Antibody Fv design against a DUF6922 domain-containing protein

An aspartate, set on a helix among hydrophobic and charged neighbours, marked the site on this target, a DUF6922 domain-containing protein from Bacteroidota (the sequence may be one domain of it). The binder was an antibody Fv, with heavy (HC) and light (LC) chains each numbered sequentially. Every structure and binding outcome here came from computation, and nothing was measured.

Target: MKNKDENSKKDIQEEKLSPDISLLRSAVFWDTDINKIDWQKQKRAVIQRVFERGNDFERDVITHFYGSETINRILNEL

Starting design: VH: EVQLVESGGGLVQPGGSLRLSCAASGFTLNDYYMHWVRQAPGKGLEWVAVVLVILGLTNYADSVKGRFTISADTSKNTAYLQMNSLRAEDTAVYYCSRKERRSDVQLDYWGQGTLVTVSS VL: DIQMTQSPSSLSASVGDRVTITCRASQDIGDNLAWYQQKPGKAPKLLIYSASTLQSGVPSRFSGSRSGTDFTLTISSLQPEDFATYYCQQHWYQDRVYTFGQGTKVEIK

Structure prediction before any mutation:
Amino acid sequence: MKNKDENSKKDIQEEKLSPDISLLRSAVFWDTDINKIDWQKQKRAVIQRVFERGNDFERDVITHFYGSETINRILNEL
Amino acid sequence: EVQLVESGGGLVQPGGSLRLSCAASGFTLNDYYMHWVRQAPGKGLEWVAVVLVILGLTNYADSVKGRFTISADTSKNTAYLQMNSLRAEDTAVYYCSRKERRSDVQLDYWGQGTLVTVSS
Amino acid sequence: DIQMTQSPSSLSASVGDRVTITCRASQDIGDNLAWYQQKPGKAPKLLIYSASTLQSGVPSRFSGSRSGTDFTLTISSLQPEDFATYYCQQHWYQDRVYTFGQGTKVEIK
């Protein structure tokens, strides 16, 4: 069975297509539809946006999704 | 009213283990980061560990990494610190504290602490 | 790891004095610094977060500022209840390591 809500499922499954978008404010992505983001192909832009405009919790949400190694690598390249 | 109560401290021999508890009331752990901060007698504050409860995302100070594990049980509204392979330098008062996850406010409530003494 | 170097380690001052405590980060942490007050036998109390934002209920004689990686806590007019040890703590999200400075003990003459 899936978890009690969609957020819990994403923590358990290996190949999640997106973070739990209910934990991210739509205002962070004001210029795009958050439901249409390709989280894999657009990861650099997503990480840059969240770290520039998000709060600490939102930064942790995407760090949990992408992994600390990926986050640190991309942020060091910016 | 917000309250944090630490328990489980005591005297333990080097190499031993203890589990500390931080019972929370007046707020729901899922809305918070939970921290452990320790203070050796006569010394300064040392950050030990953090958990973002809703995601289970943790981190540790290098001095305890591999020996200590922070966790939370939301059904009991309680955070824990499992301490293994204890050393004399782990002797300290251990505080738990909280940080609200959607706010810039930092550690705004602290427990009274629980003393851990690691001695032969 | 980010190191926080706090100075001085102790100071003595009279009631009414302006007191300044500094904390230097080993790298750029933006405004991600908090100040705490701790009295003997008590848990720490949050004074300031985000370098300069005063916590609710904290007297306005406390203030914080940043210049680059140097952070300052100022008590504009020291009161008898302000003798305590003061700690800075970096809370920079990228490392998720929340290092404290070693503390500054303020004694009232």

In the starting model, HC Y33 hydrogen-bonded to that aspartate, target D60. HC L52, I54, L55 and L57 lay across target F57, D60, V61 and H64, while HC R101 and R102 also met F57. LC Y93 rested on target F51 and R59, and LC Q94 on target L75. Each round was built on the running best and compared with it.

Round 1 combined HC Y33D, HC R101I and LC R96T, upon which the complex was predicted to form far less readily. HC Y33 had bonded to target D60, HC R101 had leaned on target F57, and LC R96 had grazed D60. The variant had no reliable placement. Adding a negative charge and removing a positive one near D60 could have been unfavourable, but no single mutation could be blamed.

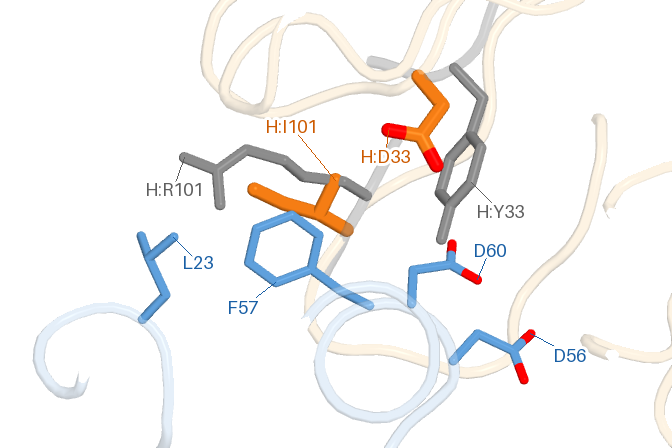
HC Y33D and R101I near target L23, D56, F57 and D60, with old side chains in gray, new ones in orange and target residues in blue. These views use one predicted model apiece and draw its polar contacts as dashes; the text follows the consensus of the predictions, so the two can differ.

Round 2 made HC Y33T, L52S and L57Y, and the predicted consequence was weakened binding. The small, polar HC T33 and S52 lost their predecessors' hold on target D60 and, at position 52, on target F57. HC Y57 gained a hydrogen bond to D60. The Fv shifted, bringing HC L55 onto D60, its backbone into a hydrogen bond with target H64, and HC K99 onto target D56, while LC Q94 left target L75. The gains apparently did not cover the losses.

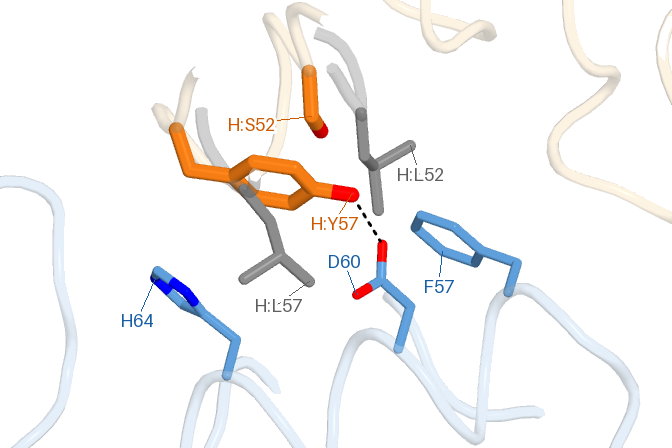
HC L57Y and L52S with target F57, D60 and H64.

In round 3, HC Y33F was expected to weaken binding severely. No convincing complex emerged. Phenylalanine keeps the ring and lacks only the hydroxyl, which suggested that the tyrosine's hydrogen bond to the target D60 carboxylate helped hold the Fv in place.

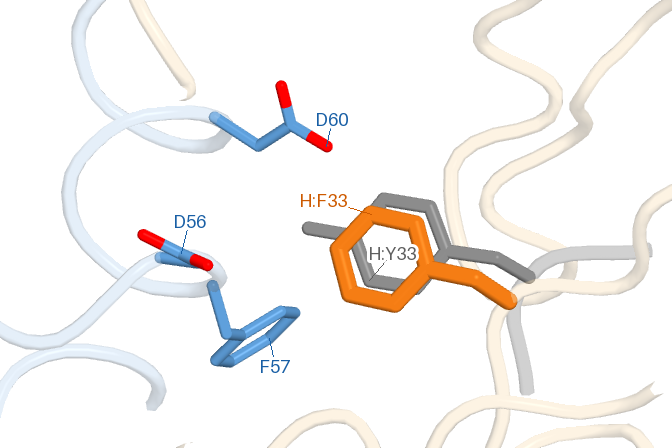
HC Y33F with target D56, F57 and D60.

In the round 4 variant, HC Y33H, I54K and R102P, predicted recognition of the target was far poorer. The original residues had engaged target D60 and F57, but the new ones could not be placed with confidence. Histidine is shorter than tyrosine, lysine brings charge to a hydrophobic contact, and proline constrains a loop, so any of them might have contributed.

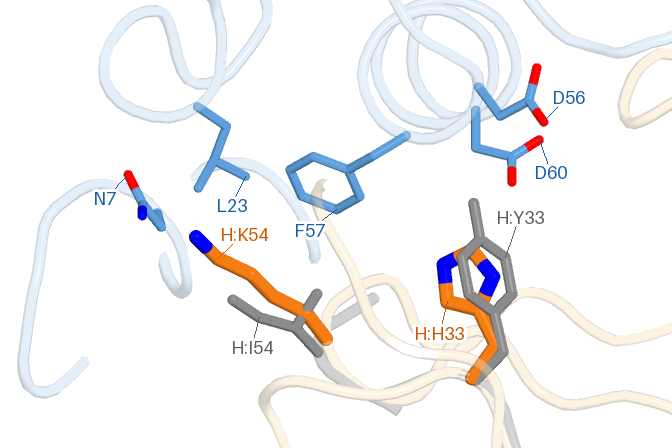
HC Y33H and I54K, laid onto the earlier design's pose, with target N7, L23, D56, F57 and D60.

Upon LC Y93W in round 5, the complex was predicted to form more readily. The tyrosine had covered target F51 and R59. Tryptophan kept both, extended to target D56 and T63, and hydrogen-bonded to target D60, while HC L57 picked up target H64. The indole, a broad ring with an NH donor, seemed well matched to this partly aromatic, partly charged patch. This became the running best.

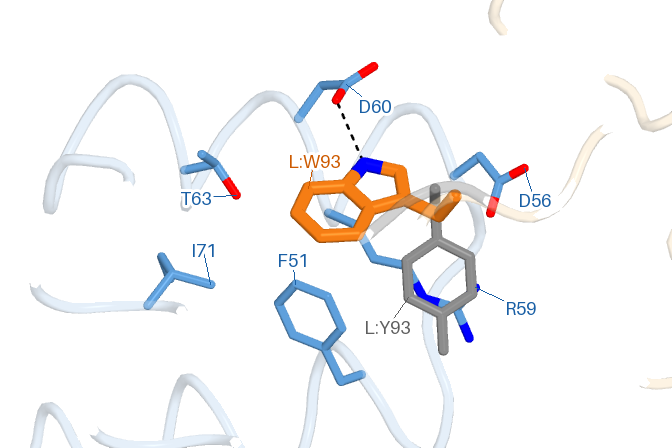
LC Y93W with target F51, D56, R59, D60, T63 and I71.

Round 6 tried HC K99R, with preserved binding as the computed consequence. Neither lysine nor arginine made a lasting contact with the target, and the charge was unchanged. The mutation was not kept.

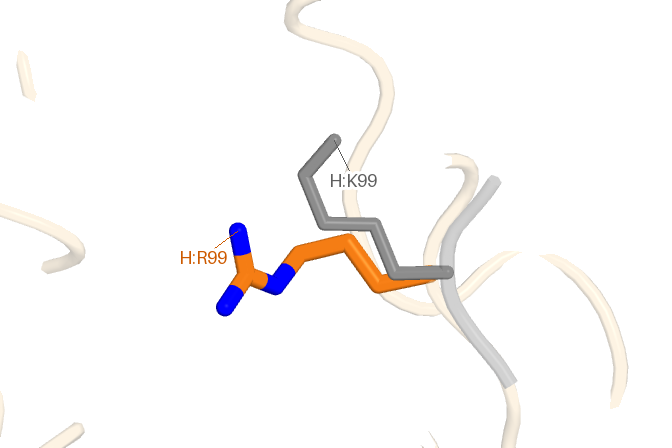
HC K99R, with no target residue close enough to be drawn.

In round 7, HC L57M was expected to improve binding. Leucine had lain against target D60 and H64, and methionine added target T63. Its longer, unbranched side chain probably followed the helix surface more closely. The running best now carried both HC M57 and LC W93.

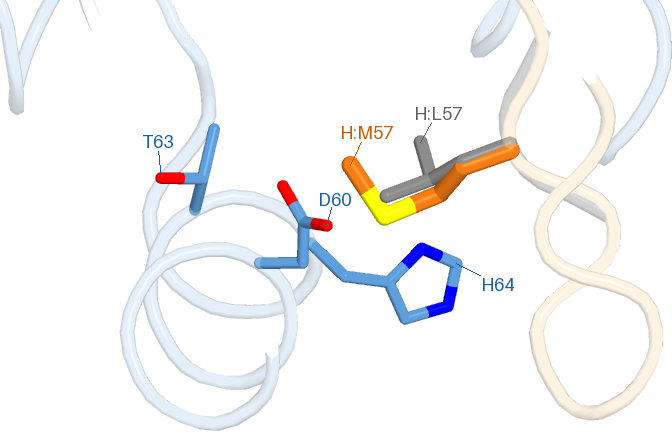
HC L57M with target D60, T63 and H64, the old binder laid onto the new pose.

Round 8 returned to HC K99R on this new background, and modelled recognition was intact. Both side chains again stayed clear of any steady target contact, and lysine was retained.

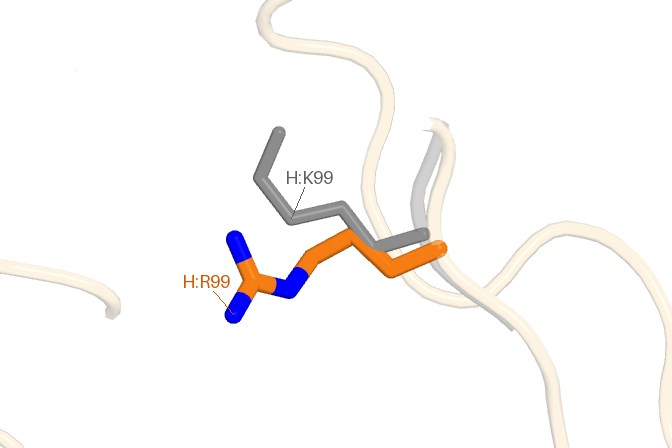
HC K99R, with no target residue within drawing range.

Upon HC N59S in round 9, the complex was predicted to form about as readily. Neither the asparagine nor the smaller serine engaged the target consistently. The Fv shifted, which the contacts at this position did not explain, and the running best stood.

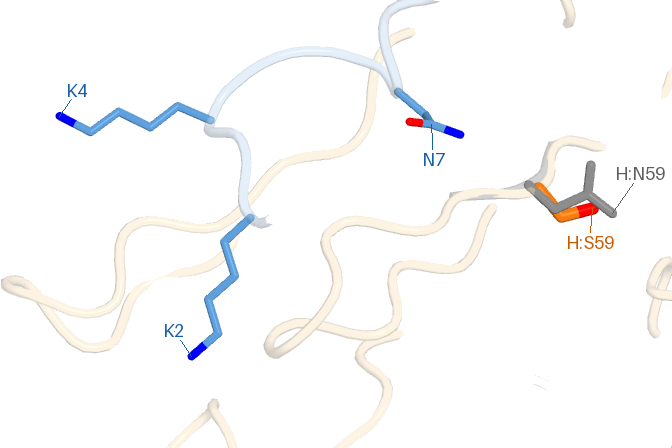
HC N59S with target K2, K4 and N7.

Round 10 brought LC H91Y, Q94Y and D95S together, and the predicted consequence was strengthened binding. LC Q94 by then only brushed target L75, whereas Y94 settled against both L75 and target F51, hydrophobic partners suited to a ring. LC position 91 skimmed target D56 before and after, and position 95 had no regular partner. The pose also moved, restoring a lapsed contact between HC R102 and target F57. LC Y94 made the most visible change, but credit belonged to the set, and all three mutations entered the running best.

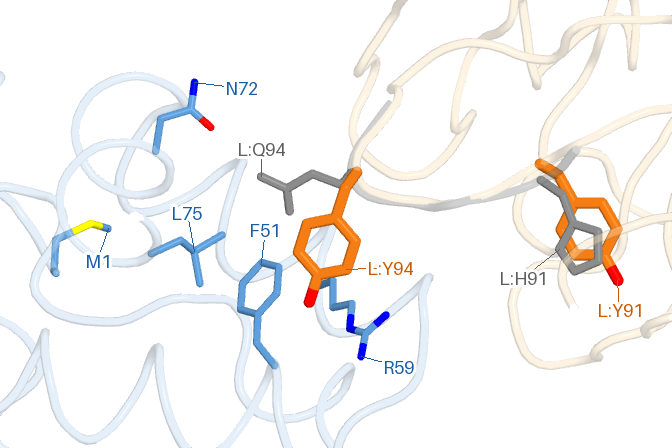
LC Q94Y and H91Y with target M1, F51, R59, N72 and L75.

In round 11, LC W93K was expected to weaken binding greatly. Tryptophan had spanned target F51, D56 and R59 and bonded to target D60. Lysine kept only R59, putting one positive charge beside another. Lost ring packing and repulsion probably both counted.

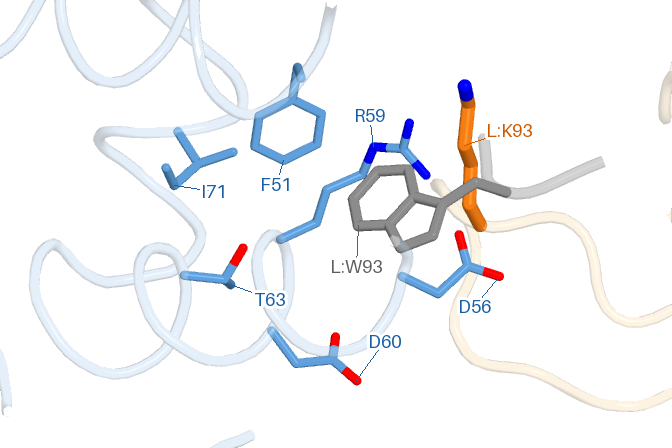
LC W93K with target F51, D56, R59, D60, T63 and I71.

In the HC L52V variant of round 12, predicted recognition was intact. The shorter valine held target F57 but no longer reached target D60. HC Y33 and L55 gained contact with F57 and HC L55 with D60, while HC R102 lost F57. Neighbours appeared to make up for the trimmed side chain, with no net advantage, so leucine stayed.

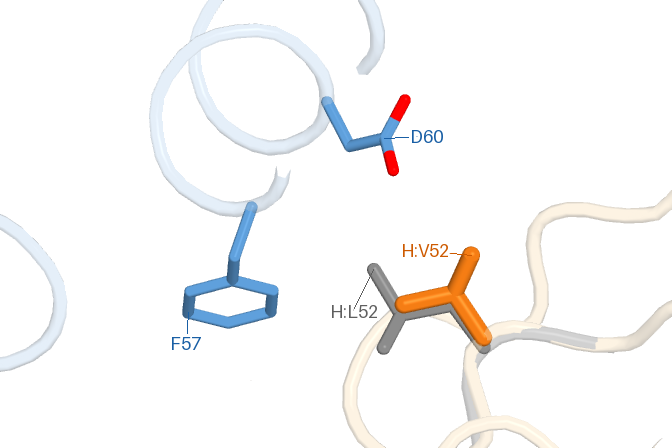
HC L52V with target F57 and D60.

Upon HC Y33N in round 13, the complex was predicted to form much less readily. Asparagine made no stable target contact in place of the tyrosine's hydrogen bond and packing on target D60. HC L52 also slipped off target F57 and HC M57 off D60, although HC L55 gained D60. Taken with round 3, this implied that the position needed both a donor and the reach to deliver it.

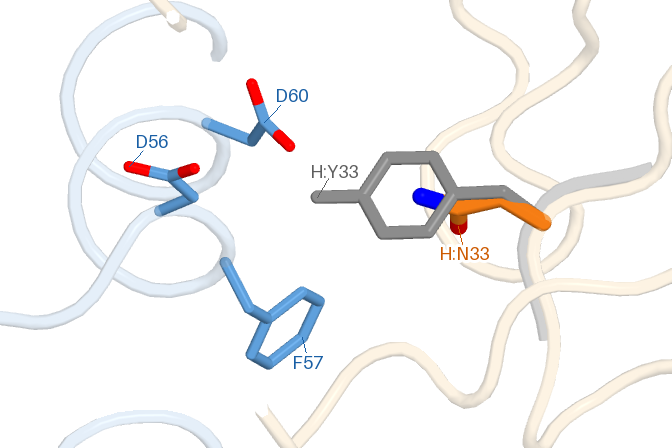
HC Y33N with target D56, F57 and D60.

Round 14 made LC Y94F, and the modelled consequence was preserved binding. Phenylalanine stayed on target F51 and traded target L75 for target R59. The hydroxyl seemed dispensable here, unlike that of HC Y33. Tyrosine remained in the running best.

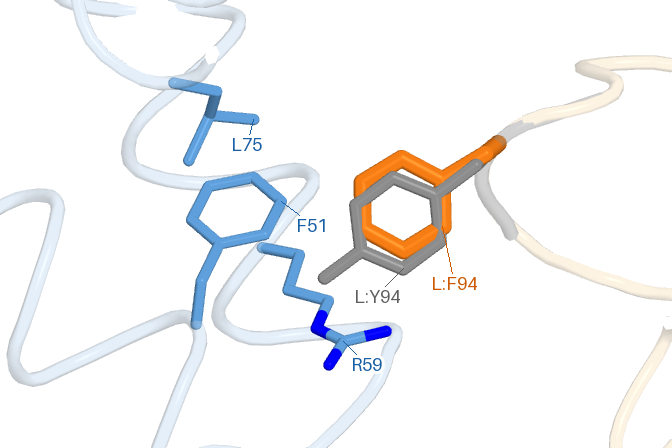
LC Y94F with target F51, R59 and L75.

In round 15, LC W93F was expected to leave binding about as it was. Phenylalanine still covered target F51, D56 and R59, and touched target D60 without a hydrogen bond. Ring packing therefore seemed to matter more than that bond. Why phenylalanine matched tryptophan when tyrosine had trailed it was not clear from the contacts, though the background had changed since round 5. Tryptophan was kept.

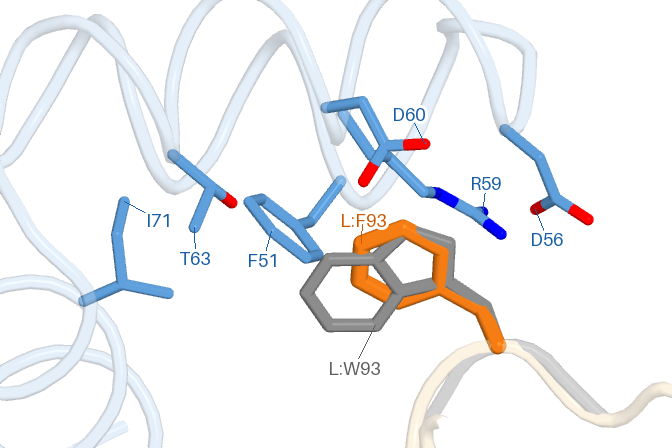
LC W93F with target F51, D56, R59, D60, T63 and I71.

In the round 16 variant, HC R101Y, computed recognition was intact. Tyrosine lay against target F57 as arginine had, while HC R102 lost that contact. The position apparently offered F57 a surface and did not need its charge. The mutation was not adopted.

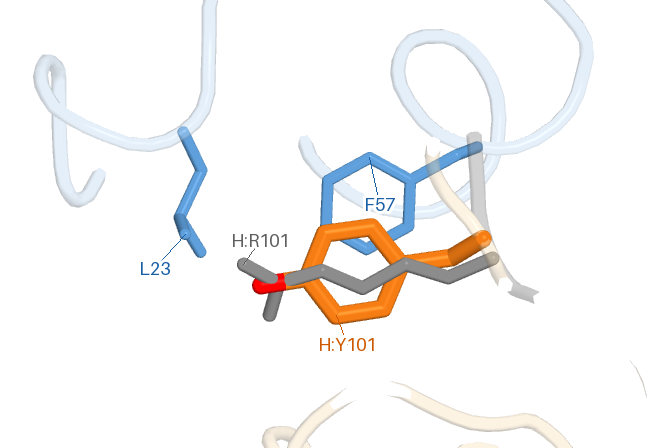
HC R101Y with target L23 and F57.

The best design overall was the one from round 10, carrying HC L57M and LC H91Y, Y93W, Q94Y and D95S. It was predicted to bind far better than the starting design, with a confidently modelled interface that included a salt bridge from LC R96 to target D60.

Final design: VH: EVQLVESGGGLVQPGGSLRLSCAASGFTLNDYYMHWVRQAPGKGLEWVAVVLVILGMTNYADSVKGRFTISADTSKNTAYLQMNSLRAEDTAVYYCSRKERRSDVQLDYWGQGTLVTVSS VL: DIQMTQSPSSLSASVGDRVTITCRASQDIGDNLAWYQQKPGKAPKLLIYSASTLQSGVPSRFSGSRSGTDFTLTISSLQPEDFATYYCQQYWWYSRVYTFGQGTKVEIK

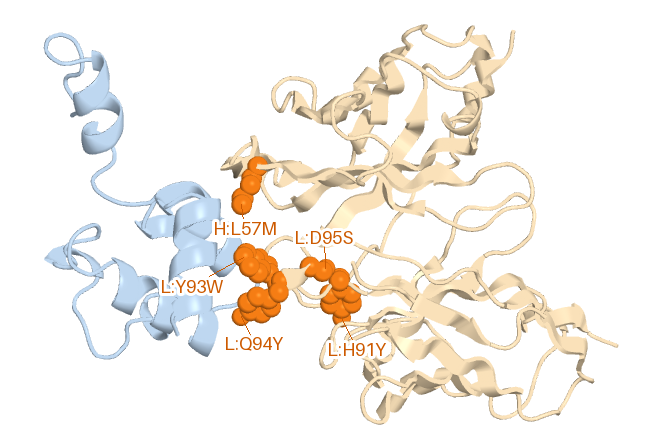
The whole final complex, with the target in pale blue, the binder in pale orange and side chains that differ from the start as orange spheres.

Overall, the predictions favoured a binder built around target D60, with tyrosine at HC 33 to hydrogen-bond to it and, in the final model, arginine at LC 96 to pair with its charge. They favoured tryptophan or phenylalanine at LC 93 over target F51, D56 and R59, and accepted tyrosine or phenylalanine at LC 94 beside F51. At HC 57 they preferred methionine to leucine, lying along target D60, T63 and H64. Hydrophobic side chains at HC 52, 54 and 55 covered target F57, V61 and H64, with valine tolerated at 52, and either arginine or tyrosine served against F57 at HC 101. Conservative changes at HC 59 and 99 offered nothing. The changes to avoid, by these predictions, were shortening HC Y33, removing its hydroxyl, and replacing the ring at LC 93 with a positive side chain next to target R59.